The target is a HIT domain-containing protein, a member of the histidine triad family.

Target sequence: MKTIFSKIINKEIKADIVYEDDDIIAFKDIYPAAPIHILFVPKKEIQNLAYATEDDLILLGKIQLAIAKVARDLGIDKEGYRVVSNIGDFGGQTVQQMHYHLLGGKKLGTKMD

The starting design is a helical minibinder of 78 residues.

Starting sequence: GKISVEELSEVFKEVIIRSKDATYSELGQKFDKALDEKYGFNNFSEEEKRRYWEIVKNNLDELVDEALEAIEELEEQQ

Predicted starting complex, target first:
């Protein structure tokens, strides 16, 4: 899998890293859609959620917990935030590597498209 | 539009080549600045800006690959 995110994981492209462990890297988006816009990328190469299997159960849980931790560290846990993963063309996926968006720092509204 | 996909590609490639030490989020800022200098991008409506940002995001992997290949070629000439 050879994407911009794989290059960030391999340190070929620098990123503003907010969180990193053995399984997950999180960094600021190139064009933030909100005052806080962080991408969470598992280091395991998975195209998107539709390609996840039972073997990914713990990893998927770790991604959610990492998001919640960063949201608390950034001080947006009480006011609230949005977590999004875009799957496929109709889902708006533009980089073909699994990632979750953390969006916050402003009121986001309820419209989902 | 006011800027073709080919023109966006050239500017983004130049920004990556000239900004080897920039982070992923810094590249976005540098690209917007370069577009403003060449095309007056800061005067574009927010809707127009979002449309160009979407074009970049849709082509990001190809643009980065092309820029990194160009950097590699320049370094081989040294």
């Amino acid at each position: 899998m050879k994407t911009i995110f794989s290059k960030i994981i391999n340190k070929e492209i620098k990123a503003d890293i907010v969180y990193e462990d053995d399984d997950i890297i999180a960094f600021k988006d190139i064009y933030p859609a909100a005052p806080i816009h962080i991408l969470f990328v598992p280091k395991k190469e998975i195209q998107n959620l539709a390609y996840a299997t039972e073997d990914d159960l713990i990893l998927l849980g770790k991604i959610q917990l990492a998001i919640a931790k960063v949201a608390r560290d950034l001080g947006i846990d009480k006011e609230g935030y949005r977590v999004v993963s875009n799957i496929g063309d109709f889902g708006g996926q533009t980089v073909q590597q699994m990632h979750y968006h953390l969006l916050g720092g402003k009121k986001l509204g309820t419209k989902m498209d | 539009g006011k800027i073709s996909v080919e023109e966006l590609s050239e500017v983004f490639k130049e920004v990556i080549i000239r900004s080897k030490d920039a982070t992923y989020s810094e590249l976005g800022q540098k690209f917007d600045k370069a577009l403003d200098e060449k095309y007056g991008f800061n005067n574009f409506s927010e809707e127009e800006k979002r449309r160009y940002w979407e074009i970049v995001k849709n082509n990001l992997d190809e643009l980065v690959d092309e820029a990194l290949e160009a950097i590699e070629e320049l370094e081989e000439q040294q």

The site on the target includes a helix bearing Ile4, Phe5, Lys7 and Ile8, a loop from Ile13 to Asp16, a stretch from Phe27 to Tyr31, and nearby Thr94 and Val95. Structures and binding outcomes alike are computed, not measured in the lab. Every edit is to the binder and is made on the best design so far.

## Trial 1: Ser25 and Asp61

If p.Ser25Arg/p.Asp61Met is introduced, the prediction is essentially no change in binding. Arg25, in helix 2, trades serine's hydrogen bond to target Asp16 for packing on target Lys28, Ile30 and Pro32 and a bond to the Ile30 backbone. Met61, in helix 3, loses the bond to the target Ile4 backbone but packs on target Thr3 and Lys7. Gains may offset losses; the starting design stays.

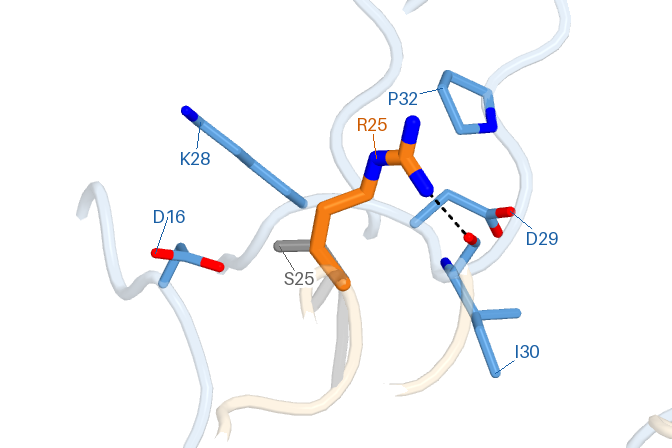
The p.Ser25Arg edit is shown with the old side chain gray, the new one orange, and target Asp16, Lys28, Ile30 and Pro32 blue. Each close-up shows one of several predicted models, with close polar atoms joined by dashes; the text counts only contacts that most of the models share.

## Trial 2: Ala22 and Asp32

Once p.Ala22Arg/p.Asp32Trp is made, the binder is predicted to grip far more loosely, with no reliable pose. Originally, loop residue Ala22 only grazes target Lys14, and Asp32 in helix 2 grazes target Tyr31. Arginine could repel the lysine, or tryptophan could be too bulky, but I cannot separate the two. Both edits are dropped.

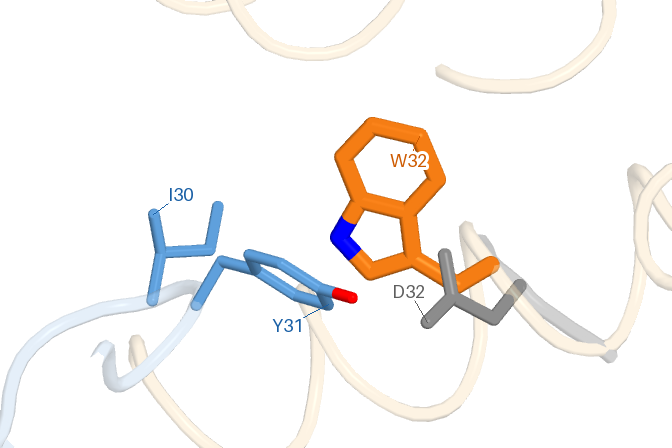
The p.Asp32Trp edit is shown with target Ile30 and Tyr31.

## Trial 3: Tyr24 and Leu68

For p.Tyr24Met/p.Leu68Met, the computed result is a loss of binding, so the pair is discarded. Tyr24, in helix 2, packs against target Ile4, Phe5, Ile8, Ala15, Phe27, Asp29 and Ile30. Methionine keeps the backbone hydrogen bond to target Lys14 but packs only on Ile4, Ile13 and Ile30, suggesting that a flexible chain fills this hydrophobic pocket less well than a ring.

In helix 3, Met68 also gives up leucine's packing on target Lys7 and Ile13, and binder Asp21 loses its salt bridge to target Lys14.

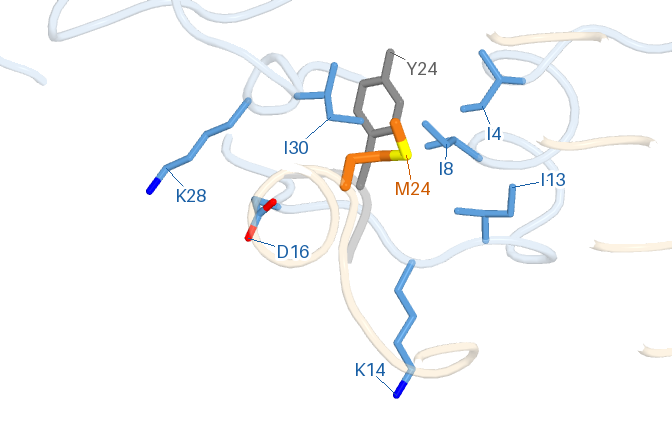
The p.Tyr24Met edit is shown with target Ile4, Ile8, Ile13, Lys14 and Ile30.

## Trial 4: Ala22 and Asp61

For p.Ala22Asp/p.Asp61Tyr, the expectation is roughly unchanged binding. Asp22 skims target Lys14 as alanine does, while binder Asp21 exchanges its salt bridge to that lysine for a backbone hydrogen bond. Tyr61 loses the bond to target Ile4 but lies against target Lys2, Thr3 and Lys7. Packing again seems able to replace that bond. The starting design stays.

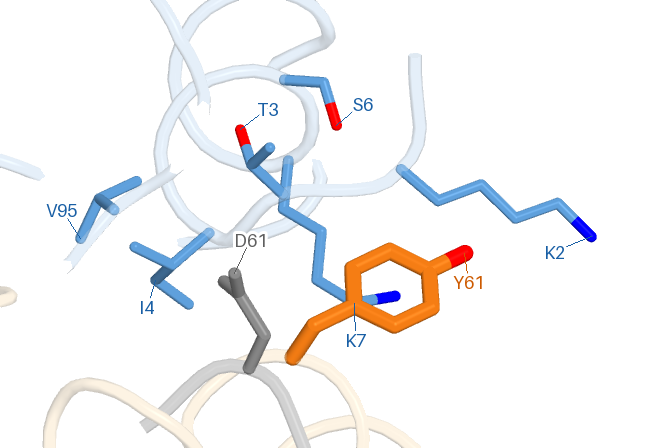
The p.Asp61Tyr edit is shown with target Lys2, Thr3, Ile4 and Lys7.

## Trial 5: Leu27 and Leu60

With p.Leu27Arg/p.Leu60Ile, predicted affinity falls sharply. Leu60, in helix 3, packs on target Ile4, whereas isoleucine, branched nearer the backbone, only brushes target Ile4, Ile30 and Val95. In helix 2, Arg27 swaps leucine's faint contact with target Ile30 for one with Ile13. Poorer fit or a charge among hydrophobic residues could be responsible, and neither edit is kept.

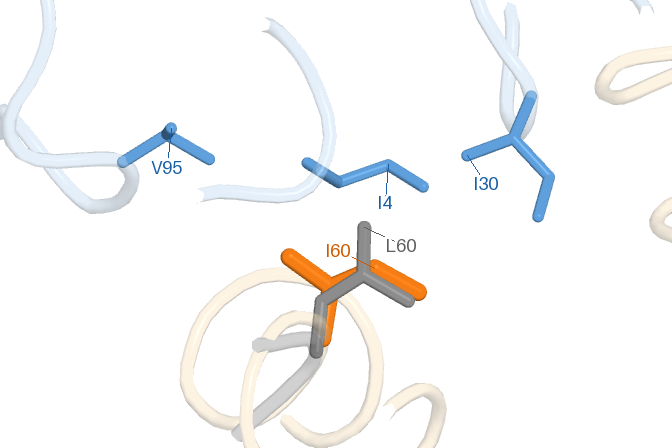
The p.Leu60Ile edit is shown with target Ile4, Ile30 and Val95.

## Trial 6: Gly28 and Asp32

The p.Gly28Ser/p.Asp32Glu variant is predicted to be a much weaker binder and is set aside. Gly28, in helix 2, lightly touches target Ile30 and Tyr31; serine packs on Ile30 and hydrogen-bonds to its backbone. Glu32 remains marginal at target Tyr31, and binder Tyr24 loses contact with target Phe5. The new contacts do not explain the loss, though a side chain at 28 might hinder the helix's close approach.

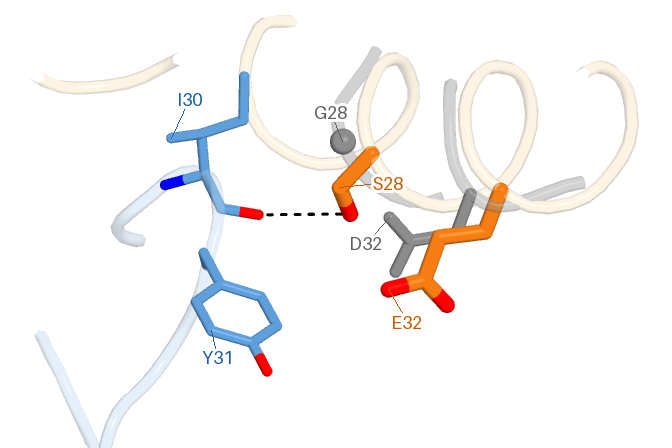
The p.Gly28Ser/p.Asp32Glu edits are shown with target Ile30 and Tyr31.

## Trial 7: Ala22 and Leu60

If p.Ala22Glu/p.Leu60Lys is introduced, the predicted verdict is severe impairment, with no trustworthy pose. Lysine puts a charge where Leu60 meets hydrophobic target Ile4. Because an acid at 22, beside target Lys14, is tolerated in trial 4, I suspect Lys60 more, although it is not tested alone. The pair is dropped.

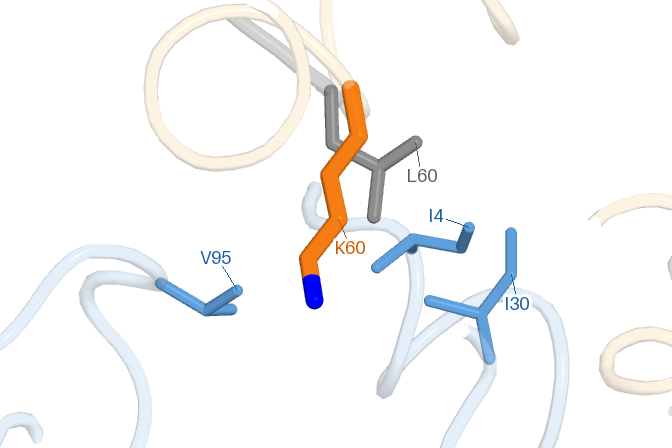
The p.Leu60Lys edit is shown with target Ile4, Ile30 and Val95.

## Trial 8: Gln29 and Glu75

Once p.Gln29Lys/p.Glu75Arg is made, the binder is predicted to grip more tightly, and this becomes the best design so far. Neither position 29 in helix 2 nor 75 in helix 3 holds a steady target contact, before or after. Both edits make this acidic binder less negative, which could influence its fold or long-range electrostatics, but the contacts offer no explanation.

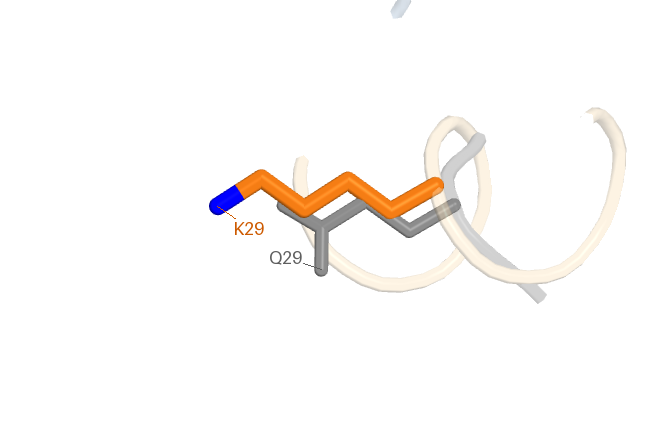
The p.Gln29Lys edit is shown, with no target residue near enough to draw.

## Trial 9: Tyr39 and Asn58

For p.Tyr39Phe/p.Asn58Lys, computed binding is on a par with the best design so far, which stays. Position 39, in helix 2, is off the interface with either ring. In helix 3, Lys58 packs on target Thr94, which asparagine hardly reaches, but binder Lys57 stops packing on target Tyr31. This looks like an even exchange.

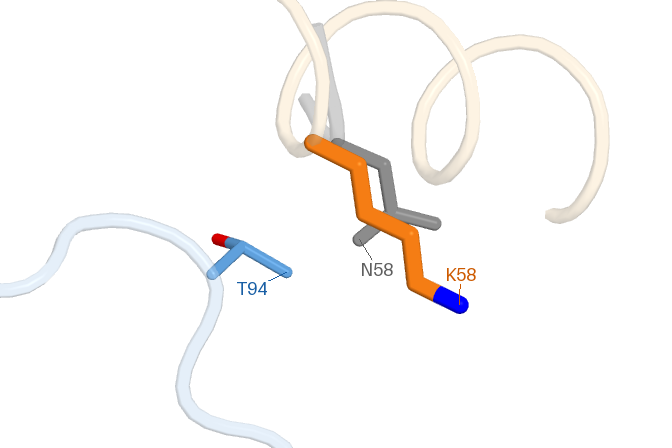
The p.Asn58Lys edit is shown with target Thr94.

## Trial 10: Tyr24 and Leu74

For p.Tyr24Phe/p.Leu74Glu, the prediction is binding much as before. Phe24 keeps tyrosine's packing partners and the backbone bond to target Lys14, and also touches target Ala15. Position 74, in helix 3, has no lasting target contact either way. I infer that the pocket needs the ring more than the hydroxyl. Neither edit is carried forward.

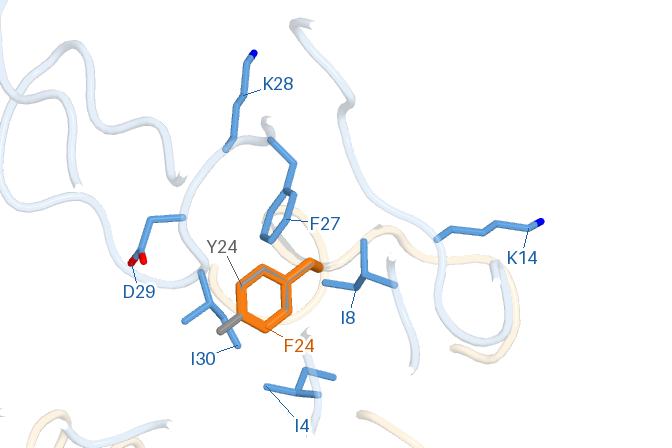
The p.Tyr24Phe edit is shown with target Ile4, Ile8, Lys14, Phe27 and Ile30.

## Trial 11: Phe12 and Gly28

With p.Phe12Met/p.Gly28Asn, modelled affinity falls steeply and no dependable pose emerges. Phe12, in helix 1, packs on target Ile30, the same residue Gly28 skims. The edits remove a ring on one side and add polar bulk on the other, so either could spoil the fit around that isoleucine. Both are discarded.

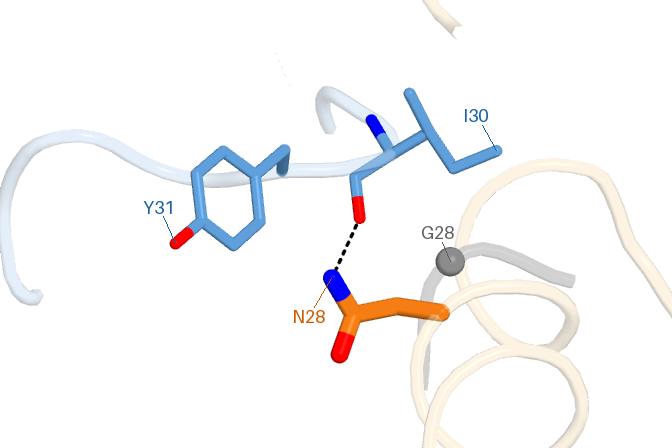
The p.Gly28Asn edit is shown with target Ile30 and Tyr31.

## Trial 12: Glu46 and Asp61

The p.Glu46Asp/p.Asp61Thr variant is a weaker predicted binder and is not kept. Thr61 preserves aspartate's packing on target Thr3 and its bond to the target Ile4 backbone, while position 46 stays off the interface. Elsewhere, binder Phe12 and Trp53 lose target Ile30, and Lys57 moves from target Thr94 to Ile30. Both new residues are poorer helix formers, so helix 3 may be perturbed.

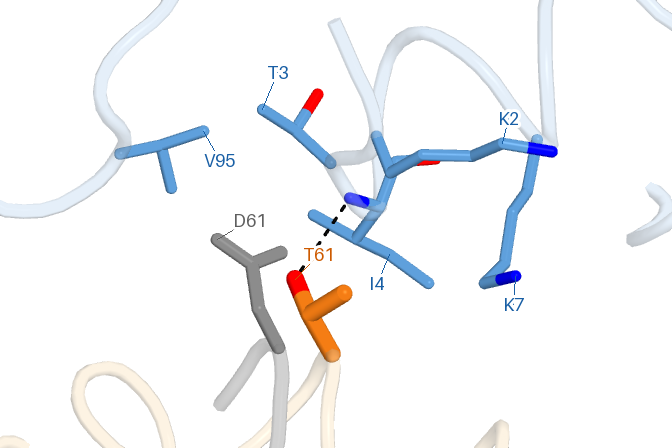
The p.Asp61Thr edit is shown with target Thr3, Ile4 and Lys7.

## Trial 13: Tyr24 and Gly28

If p.Tyr24Trp/p.Gly28Leu is introduced, binding is predicted to suffer badly, leaving no credible pose. Tryptophan may overfill the pocket that tyrosine occupies between target Ile4, Ile8 and Ile30, and leucine may crowd Ile30. Every replacement of Gly28 accompanies a large loss, so this result cannot be pinned on tryptophan. The pair is dropped.

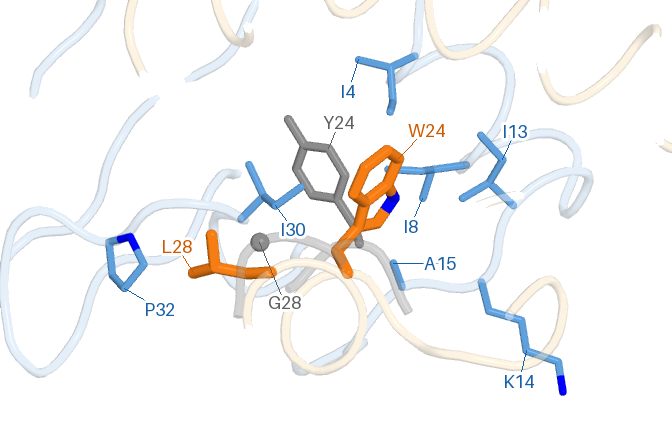
The p.Tyr24Trp/p.Gly28Leu edits are shown with target Ile4, Ile8, Lys14 and Ile30.

## Trial 14: Leu27 and Lys33

Once p.Leu27Ile/p.Lys33Ala is made, the modelled grip tightens, and this becomes the best design so far. Leu27 has no steady target contact by this stage, while Ile27 just reaches target Ile30. Position 33, also in helix 2, makes none with either side chain. So faint a contact hardly explains the gain; better packing or stability within the binder is possible, and the credit belongs to the pair.

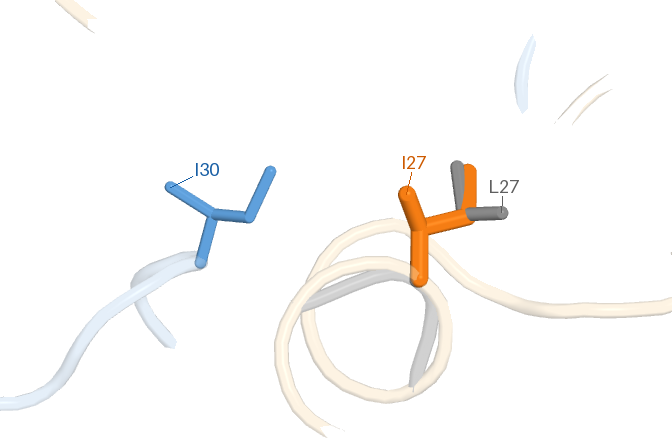
The p.Leu27Ile edit is shown with target Ile30.

## Trial 15: Asp21 and Glu26

For p.Asp21Ser/p.Glu26Ile, the computed result is a heavy loss of binding, with no convincing pose. Serine cannot make Asp21's salt bridge to target Lys14, though trial 4 loses that bridge without apparent cost. Isoleucine removes Glu26's like-charge pairing with target Asp16, but its branched side chain may sit badly early in helix 2. Neither edit is kept.

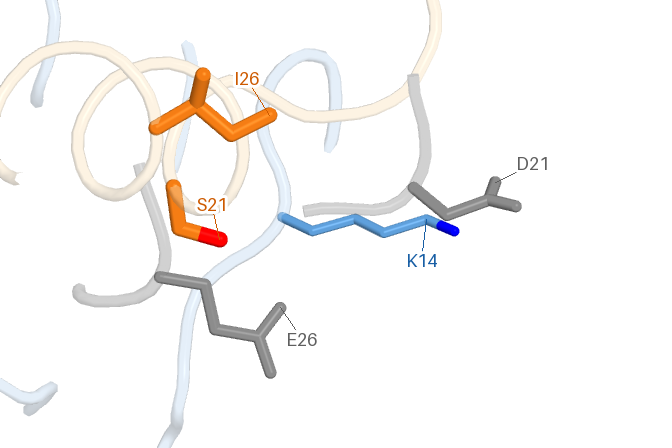
The p.Asp21Ser/p.Glu26Ile variant is laid onto the earlier design's pose, beside target Lys14.

## Trial 16: Lys49 and Lys57

For p.Lys49Ile/p.Lys57Tyr, the expectation is weaker binding. Tyr57 retains lysine's packing on target Tyr31 and Thr94, adds Ile30, and hydrogen-bonds to target Asp29 and the Tyr31 backbone. Ile49, like the lysine it replaces, only grazes target Tyr31. These richer contacts do not account for the decline; removing two positive charges from helix 3 might. The pair is set aside.

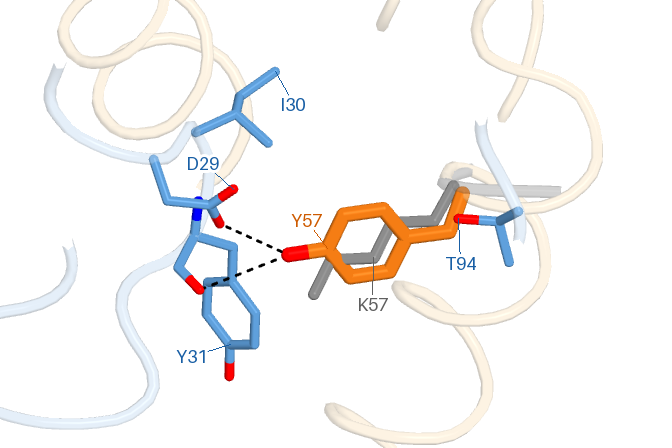
The p.Lys57Tyr edit is shown with target Asp29, Ile30, Tyr31 and Thr94.

## Trial 17: Asp21 and Thr23

With p.Asp21Glu/p.Thr23Phe, predicted affinity plunges and the pose becomes uncertain. Loop residue Thr23 nestles against target Lys14, Ala15 and Asp16 and hydrogen-bonds to Asp16. Phenylalanine has no hydroxyl and needs much more room. Glu21 keeps the charge facing target Lys14 but lengthens its reach, so I suspect Phe23 more, without proof. Both edits are dropped.

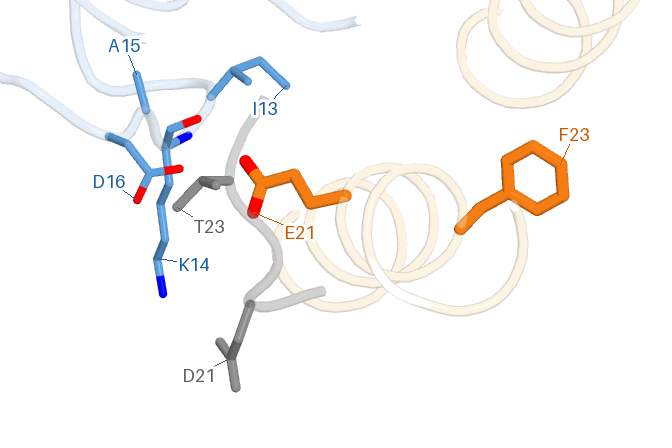
The p.Asp21Glu/p.Thr23Phe variant is laid onto the earlier design's pose, beside target Ile13, Lys14, Ala15 and Asp16.

## Trial 18: Glu26 and Lys49

The p.Glu26Val/p.Lys49Val variant is predicted to bind far more weakly and is discarded. Val26 removes the like charge near target Asp16 and scarcely touches it, while Val49 remains marginal at target Tyr31. The contacts give no reason for the loss. Both positions lie in helices, and every branched hydrophobic replacement at either accompanies a decline, hinting at a cost to the binder's own structure.

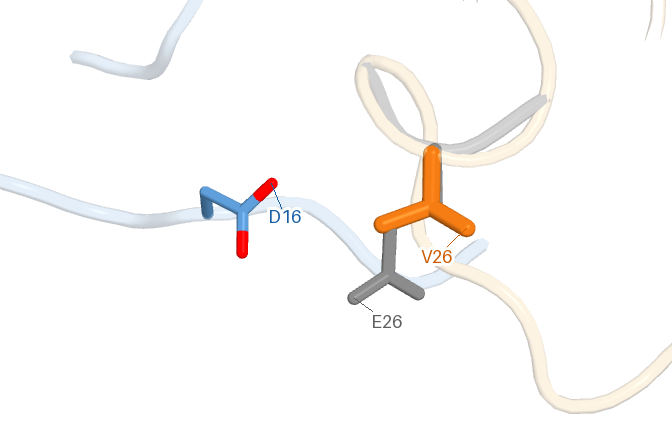
The p.Glu26Val edit is shown with target Asp16.

## Trial 19: Trp53 and Leu60

If p.Trp53Tyr/p.Leu60Met is introduced, the predicted verdict is impairment. Trp53, in helix 3, spans target Ile30 and Tyr31, whereas the smaller tyrosine covers only Tyr31. Met60 keeps target Ile4 and adds Ile30, and binder Phe31 and Val64 gain packing on target Tyr31 and Ile13, respectively. These additions may not make up for the broad indole or leucine's shape. Neither edit is kept.

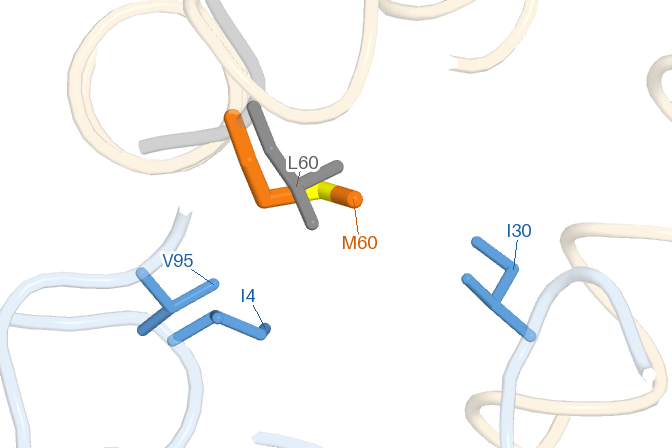
The p.Leu60Met edit is shown with target Ile4, Ile30 and Val95.

## What this target wants from a binder

The best design overall comes from trial 14 and carries p.Leu27Ile/p.Gln29Lys/p.Lys33Ala/p.Glu75Arg. It is predicted to bind better than the start, with a confidently modelled interface.

Final sequence: GKISVEELSEVFKEVIIRSKDATYSEIGKKFDAALDEKYGFNNFSEEEKRRYWEIVKNNLDELVDEALEAIEELREQQ

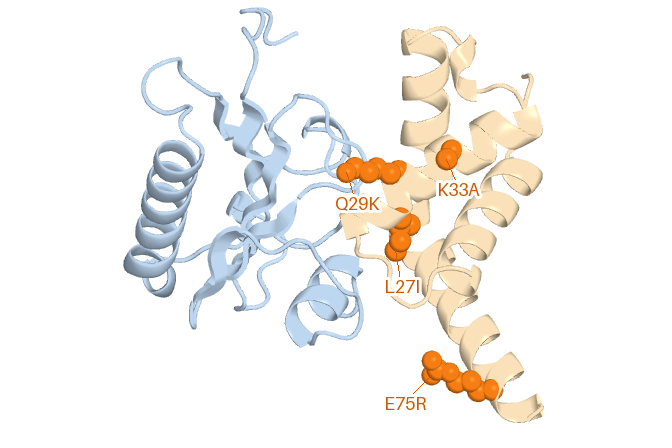
The final complex is shown with the target pale blue, the binder pale orange, and side chains that differ from the start as orange spheres.

The predictions favor tyrosine or phenylalanine at binder position 24, filling the pocket lined by target Ile4, Phe5, Ile8, Phe27 and Ile30. Around target Ile30 and Tyr31, they favor the rings of Phe12 and Trp53, the long chain of Lys57, and glycine at 28. Along the target's helix, they favor Leu60, Val64 and Leu68 for hydrophobic packing, with Asp65 pairing with target Lys7. At the target's loop, the preferred binder residues are Asp21 facing Lys14 and the small hydroxyl-bearing Thr23 bonding to Asp16. Positions 25 and 61 accept some larger side chains without predicted gain.

The predictions argue against bulk at 23 or 28, charge at 60, and branched hydrophobic residues at 26 or 49, even though Glu26 sits near a like charge. Because edits come in pairs, these assignments are inferences, and some retained residues are never varied. Extra contacts alone do not ensure better predicted binding: the favored designs preserve the central interface and change residues at or beyond its edge.